# Side-chain swaps in a minibinder for FlhC

The target is the flagellar transcriptional regulator FlhC from Burkholderiales.

Target sequence: MSARSLLEDSRQIVKAIRMIELGARLQMLQSETNLPYERLLKLYKEVAGKSPSKGQLPFSTDWFMTWQPNIHASLFYNIHTYLMKSAPIDDSDAIVKAYELYTAEVKSYGVEPMLSLTRAWRLVRFIDSGLVTAMQCRRCKGQFINHPYELEDRFVCGLCEPPARAGKARKAGAIH

Starting minibinder: DEYEKLLEEFKEKLESMIEKIKDEEVKEVFKKTLKNVIESGSDNLKSMYFLVYKQIMTYELSMNPESEEVKKLFQ

Predicted complex (target, then binder):
Amino acid sequence: MSARSLLEDSRQIVKAIRMIELGARLQMLQSETNLPYERLLKLYKEVAGKSPSKGQLPFSTDWFMTWQPNIHASLFYNIHTYLMKSAPIDDSDAIVKAYELYTAEVKSYGVEPMLSLTRAWRLVRFIDSGLVTAMQCRRCKGQFINHPYELEDRFVCGLCEPPARAGKARKAGAIH
Amino acid sequence: DEYEKLLEEFKEKLESMIEKIKDEEVKEVFKKTLKNVIESGSDNLKSMYFLVYKQIMTYELSMNPESEEVKKLFQ
């Protein structure tokens, strides 16, 4: 047993419960809480009514660079950055709050969120590690998610320079 | 019909948000972007309007955090 107080243990449990309610994968729970693995499993079953999904999370940085995921990721991250600057909030609590605000905003316009909580968390951790960055669009000045490369000709966001297929239905051409 | 009315209201909201932008260069970028969306013949105009909205909010969150648009997000 750590030397932590009952109050700190309670905060960790409440944090984990909220993450589970929002659909967090086990890897996020293990990373963002101090709870033992066996406690996380028990808590997950109690909250979600089932065991957590198994398997590796194949979240590459490339997914965040595709057109619509990039726009959704950029909105989420700007909300997260705003919260981190505006309040004395713990980083993982800011991820959860920013995700709640992001999903509420998207749903209020009748659009489905493209980010899961786990993907939103992975984005923040990718930025923390320098694998992706947020940079200012040269045209609209808004911050968007981009590669951490030095090449300045990639400083225009996907809304200001949309791909040729933007807004069109996907053609039948997928494998199978 | 009701769907077309909702689209018109969304367009008007975007136009209003754009007109409130103080940086004239940025305002012009968003005006052109919205015009291109309207003229594109998109199969899913609601989704395209949302993408314009989202990018305006990305700008406001980073460059104009005291705006009414940012305040509304946190209501």
């Amino acid at each position: 047993m750590s030397a932590r107080s009952l109050l700190e243990d309670s905060r960790q449990i409440v944090k984990a419960i909220r993450m589970i309610e929002l659909g967090a994968r086990l890897q996020m729970l293990q990373s963002e809480t101090n709870l033992p693995y066996e406690r996380l499993l028990k808590l997950y079953k109690e909250v979600a009514g089932k065991s957590p999904s198994k398997g590796q999370l194949p979240f590459s940085t490339d997914w965040f660079m595709t057109w619509q995921p990039n726009i959704h990721a950029s909105l989420f991250y700007n909300i997260h950055t705003y919260l981190m600057k505006s309040a004395p909030i713990d980083d993982s609590d800011a991820i959860v709050k920013a995700y709640e605000l992001y999903t509420a905003e998207v749903k209020s316009y009748g659009v489905e969120p493209m980010l899961s909580l786990t993907r939103a968390w992975r984005l923040v951790r990718f930025i923390d590690s320098g694998l992706v960055t947020a940079m200012q669009c040269r045209r609209c000045k808004g911050q968007f998610i981009n590669h951490p490369y030095e090449l300045e000709d990639r400083f225009v966001c996907g809304l200001c320079e949309p791909p040729a297929r933007a807004g069109k239905a996907r053609k039948a051409g997928a494998i199978h | 019909d009701e769907y077309e009315k909702l689209l018109e209201e969304f367009k008007e909201k975007l136009e209003s948000m754009i007109e409130k932008i103080k940086d004239e260069e940025v305002k012009e970028v968003f005006k052109k972007t919205l015009k291109n969306v309207i003229e594109s013949g998109s199969d899913n105009l609601k989704s395209m309007y949302f993408l314009v909205y989202k990018q305006i909010m990305t700008y406001e969150l980073s460059m104009n955090p005291e705006s009414e648009e940012v305040k509304k997000l946190f209501q």

Every structure and binding outcome here is a computed prediction, with no affinity measurement behind it.

## 1. Candidate S47E

Ser47, on helix 3 of the binder, has no consistent contact with the target. With glutamate in its place, the candidate is predicted to bind more tightly and becomes the working design.

Glu47 just grazes the target's Gln68. The longer side chain may offer that amide a polar partner, though so faint a contact hardly explains the gain.

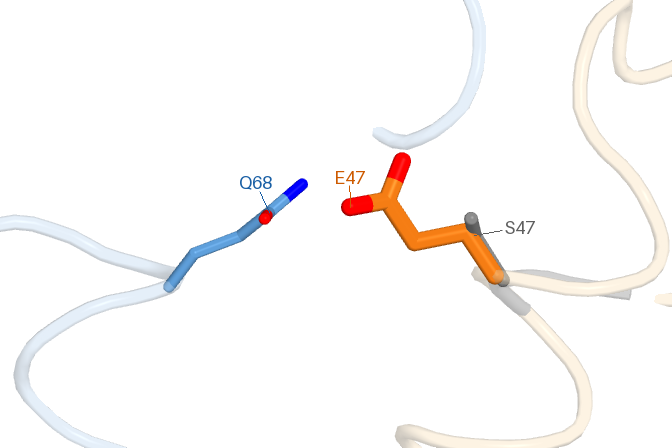
The S47E swap beside target Gln68, with the old side chain in gray, the new one in orange and the target in blue. These views use one predicted model apiece and draw its polar contacts as dashes; the discussion ignores those that don't recur across predictions.

## 2. Candidate L73H

Histidine replaces Leu73, a helix 4 residue that rests against the target's Ile79 and Glu105. The modelled interface deteriorates sharply, and leucine stays.

No reliable bound arrangement emerges, so there are no new contacts to inspect. A flat, polar ring is probably a poor substitute for an aliphatic side chain next to the target's isoleucine.

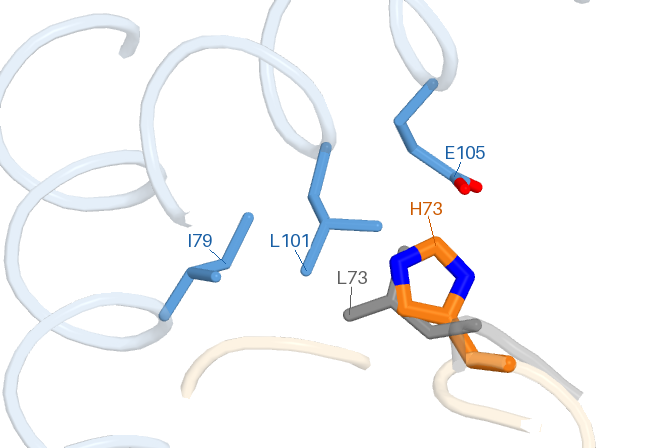
L73H with target residues Ile79, Leu101 and Glu105.

## 3. Candidate K46M+L61Y+L73A

In the working design, Lys46 brushes the target's Tyr109 and Gly110, Leu61 nestles against its Asn78, Ile79 and Tyr82, and Leu73 meets its Ile79 and Glu105. Swapping all three is predicted to be highly damaging, and none is kept.

The binder can no longer be placed with confidence. Both leucines cover target Ile79, so enlarging one and shrinking the other could spoil the fit there, although no single swap can be blamed.

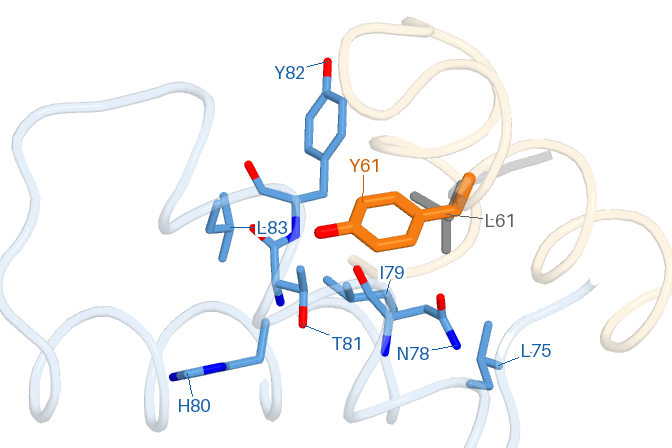
L61Y laid onto the working design's pose, near target Asn78, Ile79 and Tyr82.

## 4. Candidate V29I+F30L+S62N

On helix 2, Val29 touches the target's Arg139 and Cys140, and Phe30 shares that cysteine. Ser62, on helix 3, lies against target Gln143. This candidate is expected to be a much weaker binder and is dropped.

Its bound position is uncertain, which leaves the cause open. Each swap preserves the general chemistry of its residue, so the trouble may lie in shape.

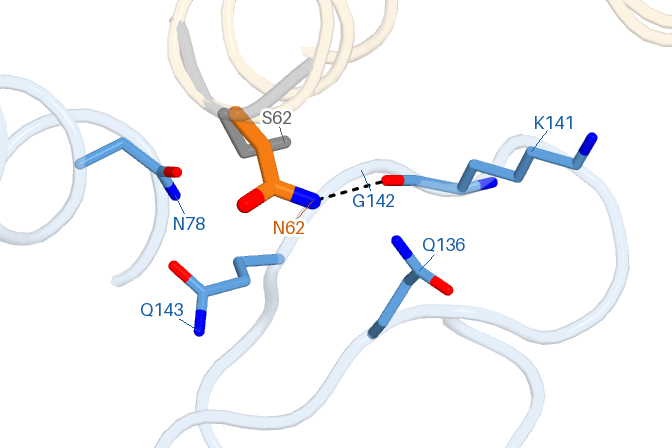
S62N with target residues including Lys141, Gly142 and Gln143.

## 5. Candidate T33V+D43E+T58N

The binder's Thr33 sits against target Leu159, its loop residue Asp43 forms a backbone-to-backbone hydrogen bond with target Gly167, and its Thr58 touches target Gly142 and Gln143. The modelled interface improves, and all three swaps enter the working design.

Val33 keeps the leucine contact without carrying a hydroxyl, plausibly a better match for a greasy partner. Glu43 only skims target Ala169. Asn58 now lies against the target's Ser74 and Asn78, hydrogen bonding to Asn78 and to the backbone of Leu75. Elsewhere, binder Tyr53 stops packing against target Glu105. The new hydrogen bonds are an appealing explanation, but the gain belongs to the swaps as a group.

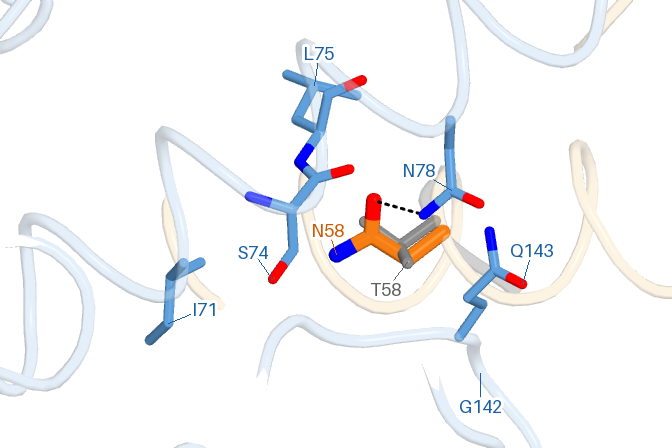
T58N among target Ser74, Leu75, Asn78, Gly142 and Gln143.

## 6. Candidate E43V+N44V+F50I

Of the two binder loop residues, Glu43 lightly touches target Ala169 and Asn44 has no regular partner. Phe50, on helix 3, spans the target's Glu105, Val106, Tyr109 and Val111. The candidate is predicted to bind more weakly and is set aside.

Val43 and Val44 settle against target Ala169 and Gly167, respectively, but Ile50 reaches only Tyr109 and Val111. Binder Lys46 also loses its hydrogen bond to the backbone of target Gly110. Extra packing at the loop seems unable to repay what is lost along helix 3.

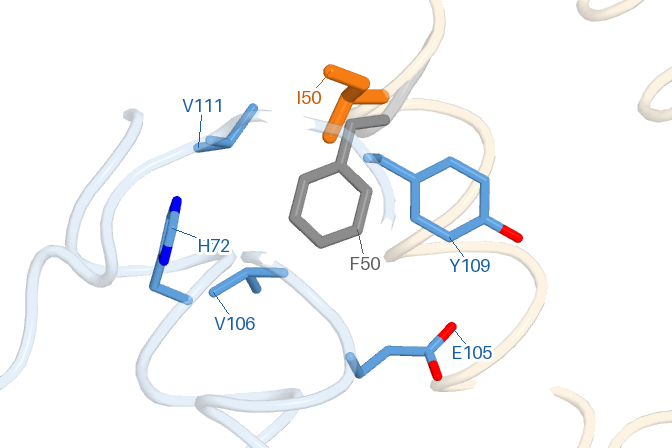
F50I with target His72, Glu105, Val106, Tyr109 and Val111.

## 7. Candidate E43M+K46N+Y59D

Glu43 is again just within reach of target Ala169, while Lys46 hydrogen bonds to the backbone of target Gly110 and Tyr59 leans on target Lys141. Together, the swaps are predicted to be severely damaging, so the working design stands.

There is no dependable model of this complex. Asparagine may be too short to replace the lysine's hydrogen bond, and aspartate, despite its opposite charge, offers Lys141 little surface to lie against.

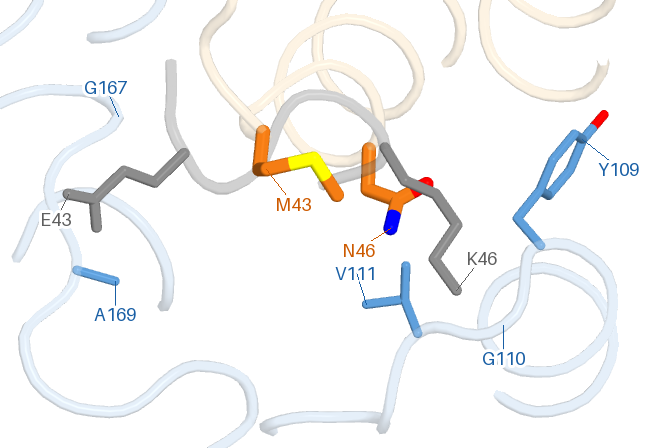
E43M and K46N laid onto the working design's pose, near target Gly110, Gly167 and Ala169.

## 8. Candidate Q55E+L61F+P65L

Gln55 fits against the target's Cys140, Cys157 and Leu159. Leu61 contacts its Asn78, Ile79 and Tyr82, and Pro65, in the loop after helix 3, also meets that tyrosine. Much weaker binding is predicted, and the swaps are discarded.

No convincing placement is found for the binder. Putting a charge among cysteines and a leucine could be costly, as could added bulk near target Tyr82, but these effects cannot be separated.

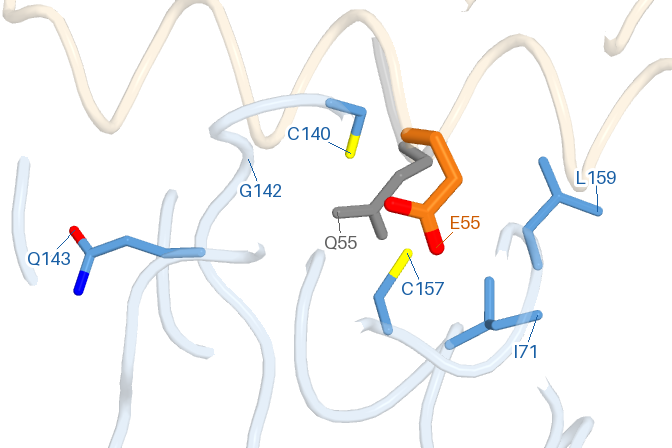
Q55E with target residues including Cys140, Cys157 and Leu159.

## 9. Candidate S42D

Ser42, in the loop before helix 3, makes only glancing contact with target Gly167. Aspartate is predicted to be tolerated, with no clear benefit, so serine remains.

Asp42 finds no lasting partner. Binder Val33 and Tyr53 gain packing against target Cys160 and Glu105, respectively, while binder Asn58 loses its packing against target Asn78. The serine side chain apparently contributes little.

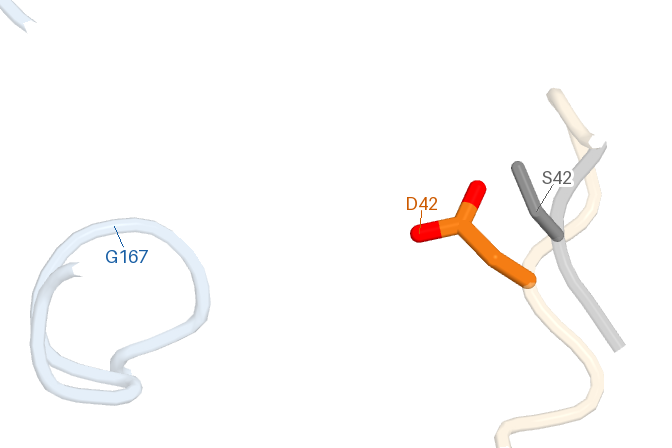
S42D beside target Gly167.

## 10. Candidate P65F

This time Pro65, which rests on target Tyr82, is swapped alone. With phenylalanine there, the modelled interface deteriorates badly, and proline is retained.

Despite its size, Phe65 scarcely reaches the tyrosine. Binder Lys54 and Met63 also lose their packing against target His72 and Lys141, although binder Tyr53 gains a hydrogen bond to target Tyr109. Proline restricts the backbone, so it may shape the turn between helices 3 and 4 as well as supplying a contact.

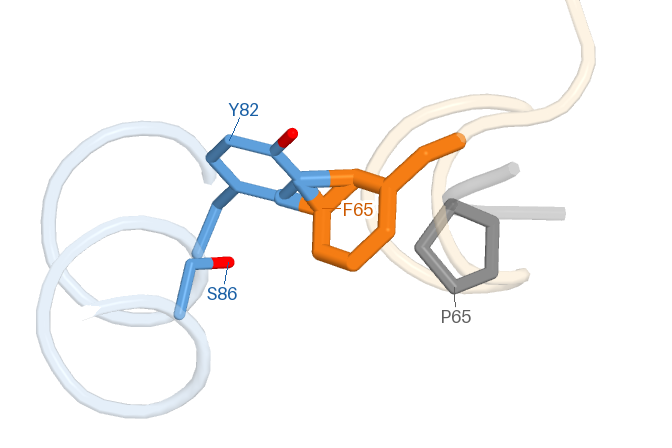
P65F with target Tyr82 and Ser86.

## 11. Candidate Y59F

This swap removes the hydroxyl from Tyr59, the binder residue lying along target Lys141. Predicted binding is essentially unchanged, and the working design keeps its tyrosine.

Phe59 holds the same contact. Lysine has a long hydrocarbon stem beneath its charge, and nonpolar contact with that stem may be all this position needs.

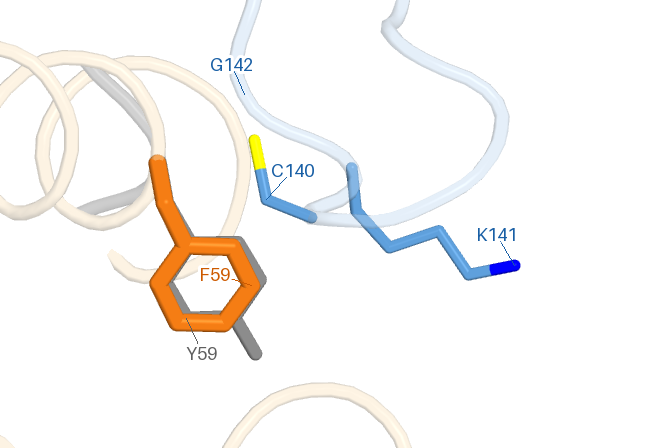
Y59F near target Cys140, Lys141 and Gly142.

## 12. Candidate K54A

Lys54, midway along helix 3, presses against the target's Ile71, His72 and Leu75 and hydrogen bonds to His72. Cut back to alanine, the candidate is expected to be a much stronger binder, and it becomes the working design.

Ala54 touches only Leu75, and binder Ser62 loses a hydrogen bond to the backbone of target Gln143. However, binder Phe50 now reaches the target's His72 and Leu75, and binder Lys46 adds packing against target Gly110. The likely reading is that a long, charged side chain was crowding a largely nonpolar patch. A methyl group suits the helix and leaves room for the phenylalanine one turn away.

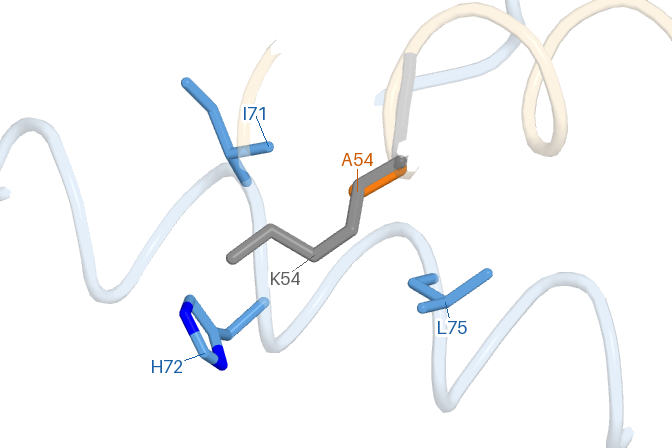
K54A facing target Ile71, His72 and Leu75.

## 13. Candidate V29I+Y53H+Y59L

Val29 contacts target Arg139 and Cys140, and Tyr59 contacts target Lys141. Tyr53 lies against the target's Glu105 and Tyr109, hydrogen bonding to the glutamate. The modelled interface holds about level, and the swaps are not adopted.

Ile29 and Leu59 keep their predecessors' partners. His53 hydrogen bonds to both Glu105 and Tyr109 while still resting on the latter, so a smaller polar ring seems able to serve here. V29I also appeared in candidate 4, and this result shifts suspicion toward F30L, S62N or the combination.

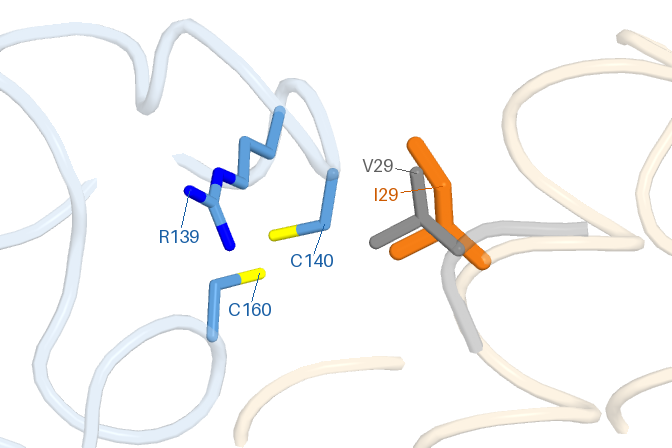
V29I with target Arg139, Cys140 and Cys160.

## 14. Candidate Q55I

Isoleucine replaces Gln55, whose neighbors on the target are Cys140, Cys157 and Leu159. The candidate is predicted to bind about as tightly as the working design, which keeps glutamine.

Ile55 retains Leu159 but trades the cysteines for target Ile71 and Phe144. Binder Leu51 gains contact with Leu159, and binder Asn58 picks up Phe144 while losing its backbone hydrogen bond to target Gln143. This region appears to accept either uncharged residue, with gains and losses roughly cancelling.

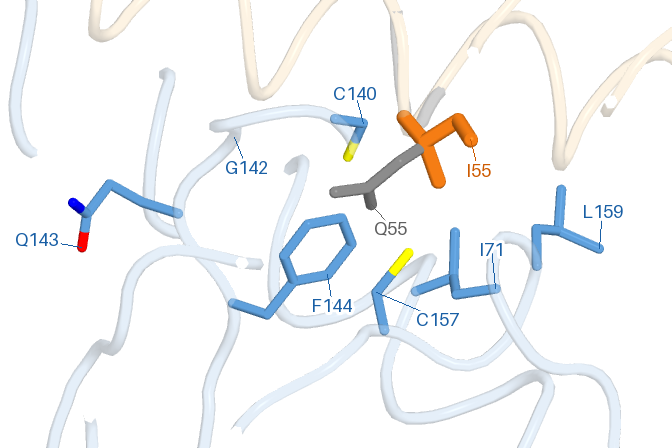
Q55I among target Ile71, Cys140, Phe144, Cys157 and Leu159.

## 15. Candidate V26T

Val26, on helix 2, touches the target's Cys140 and Lys141. Threonine has a similar shape, with a hydroxyl in place of a methyl. The swap is predicted to be neutral and is not carried forward.

Thr26 stays against Cys140 and hydrogen bonds to its backbone, while binder Glu25 forms a salt bridge with Lys141. Packing is lost between position 26 and that lysine, and between binder Asn58 and target Asn78. The new polar contacts may only offset those losses and the cost of shedding water.

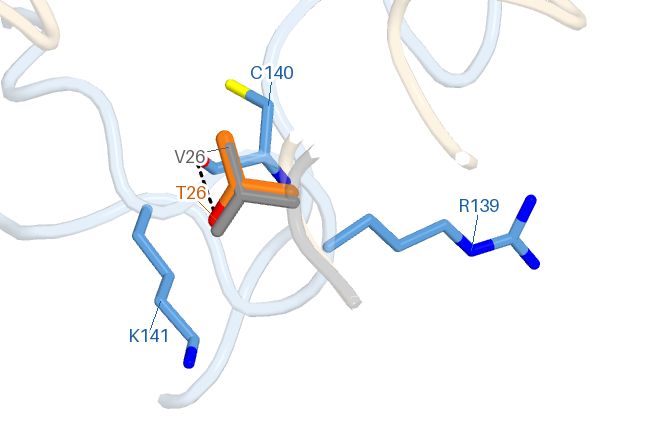
V26T beside target Arg139, Cys140 and Lys141.

## 16. Candidate S42T+Y59F+V70G

Ser42 now lies against target Gly167 and hydrogen bonds to its backbone. Tyr59 meets target Lys141, and Val70, on helix 4, meets target Tyr82. The trio is predicted to be tolerated without advantage, so the working design is unchanged.

Thr42 has no stable contact, Phe59 stays on the lysine, and Gly70 hardly reaches Tyr82. Binder Pro65 exchanges its packing on that tyrosine for a hydrogen bond from its own backbone. The side chains at 42 and 70 look dispensable, at least in this combination.

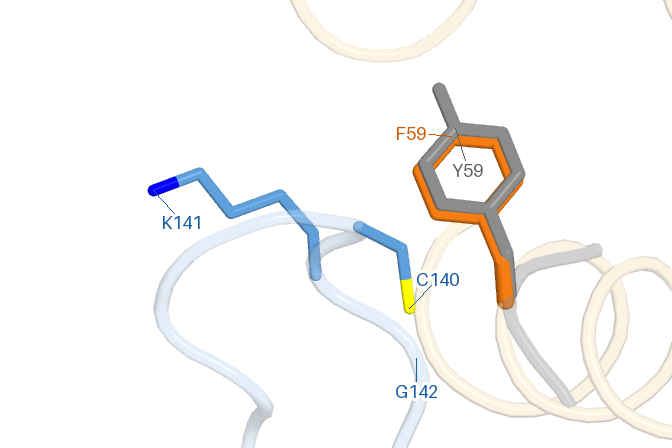
The Y59F swap with target Cys140, Lys141 and Gly142.

## 17. Candidate N58R

Asn58 sits against the target's Ser74 and Asn78, with hydrogen bonds to Asn78 and to the backbones of target Leu75 and Gln143. With arginine, the candidate is expected to be neither a stronger nor a weaker binder, and asparagine stays.

Arg58 loses those hydrogen bonds but stretches across Ser74, Leu75 and Asn78, while binder Gln55 loses contact with target Cys157. Packing by the longer side chain may compensate, which suggests that the asparagine's hydrogen bonds are replaceable.

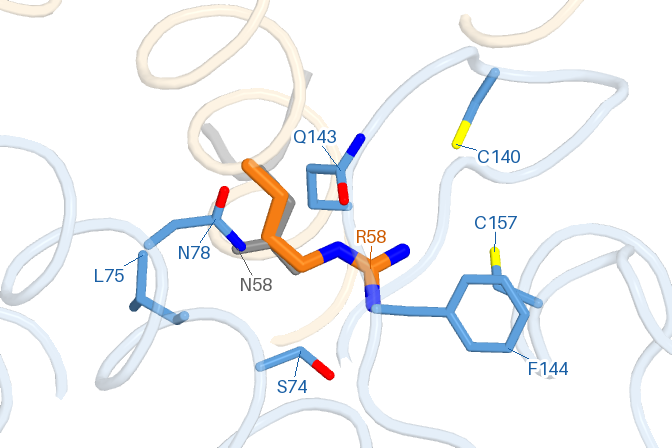
N58R with target residues including Ser74, Leu75, Asn78 and Gln143.

## The resulting design

The best design is candidate 12, which carries T33V+D43E+S47E+K54A+T58N. It is predicted to bind far more tightly than the starting minibinder, and its interface is modelled with confidence.

Final sequence: DEYEKLLEEFKEKLESMIEKIKDEEVKEVFKKVLKNVIESGSENLKEMYFLVYAQIMNYELSMNPESEEVKKLFQ

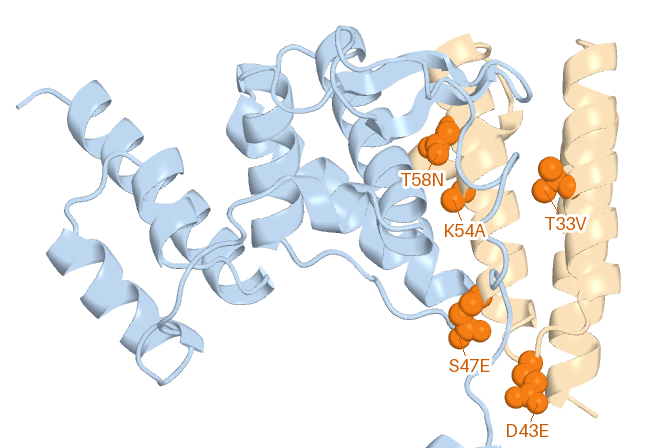
The whole final complex, with the target in pale blue, the binder in pale orange and the side chains that differ from the start as orange spheres.

## What FlhC wants from a binder

The predictions favor an interface built around binder helix 3. The clearest preference is for alanine over lysine at 54, facing target Leu75, alongside a broad aromatic residue at 50 that spans the target's His72, Leu75, Val106, Tyr109 and Val111. Glutamate is favored at 47, and binder Val33, Glu43 and Asn58 are favored as a set.

Around the target's Ile79 and Tyr82, the models favor keeping the binder's nonpolar Leu61, Pro65 and Leu73. Histidine at 73 and phenylalanine at 65 are each predicted to be very damaging alone, while the case for Leu61 rests on combined swaps. The same caution applies to keeping binder Phe30, Lys46 and Phe50.

Other binder positions allow more freedom. Position 59 accepts tyrosine, phenylalanine or leucine against target Lys141, 55 accepts glutamine or isoleucine, 58 accepts asparagine or arginine, and 26 accepts valine or threonine. Acidic residues at 55 and 59 appear only in combinations predicted to bind much more weakly, so the predictions favor uncharged side chains with enough surface to pack at both positions.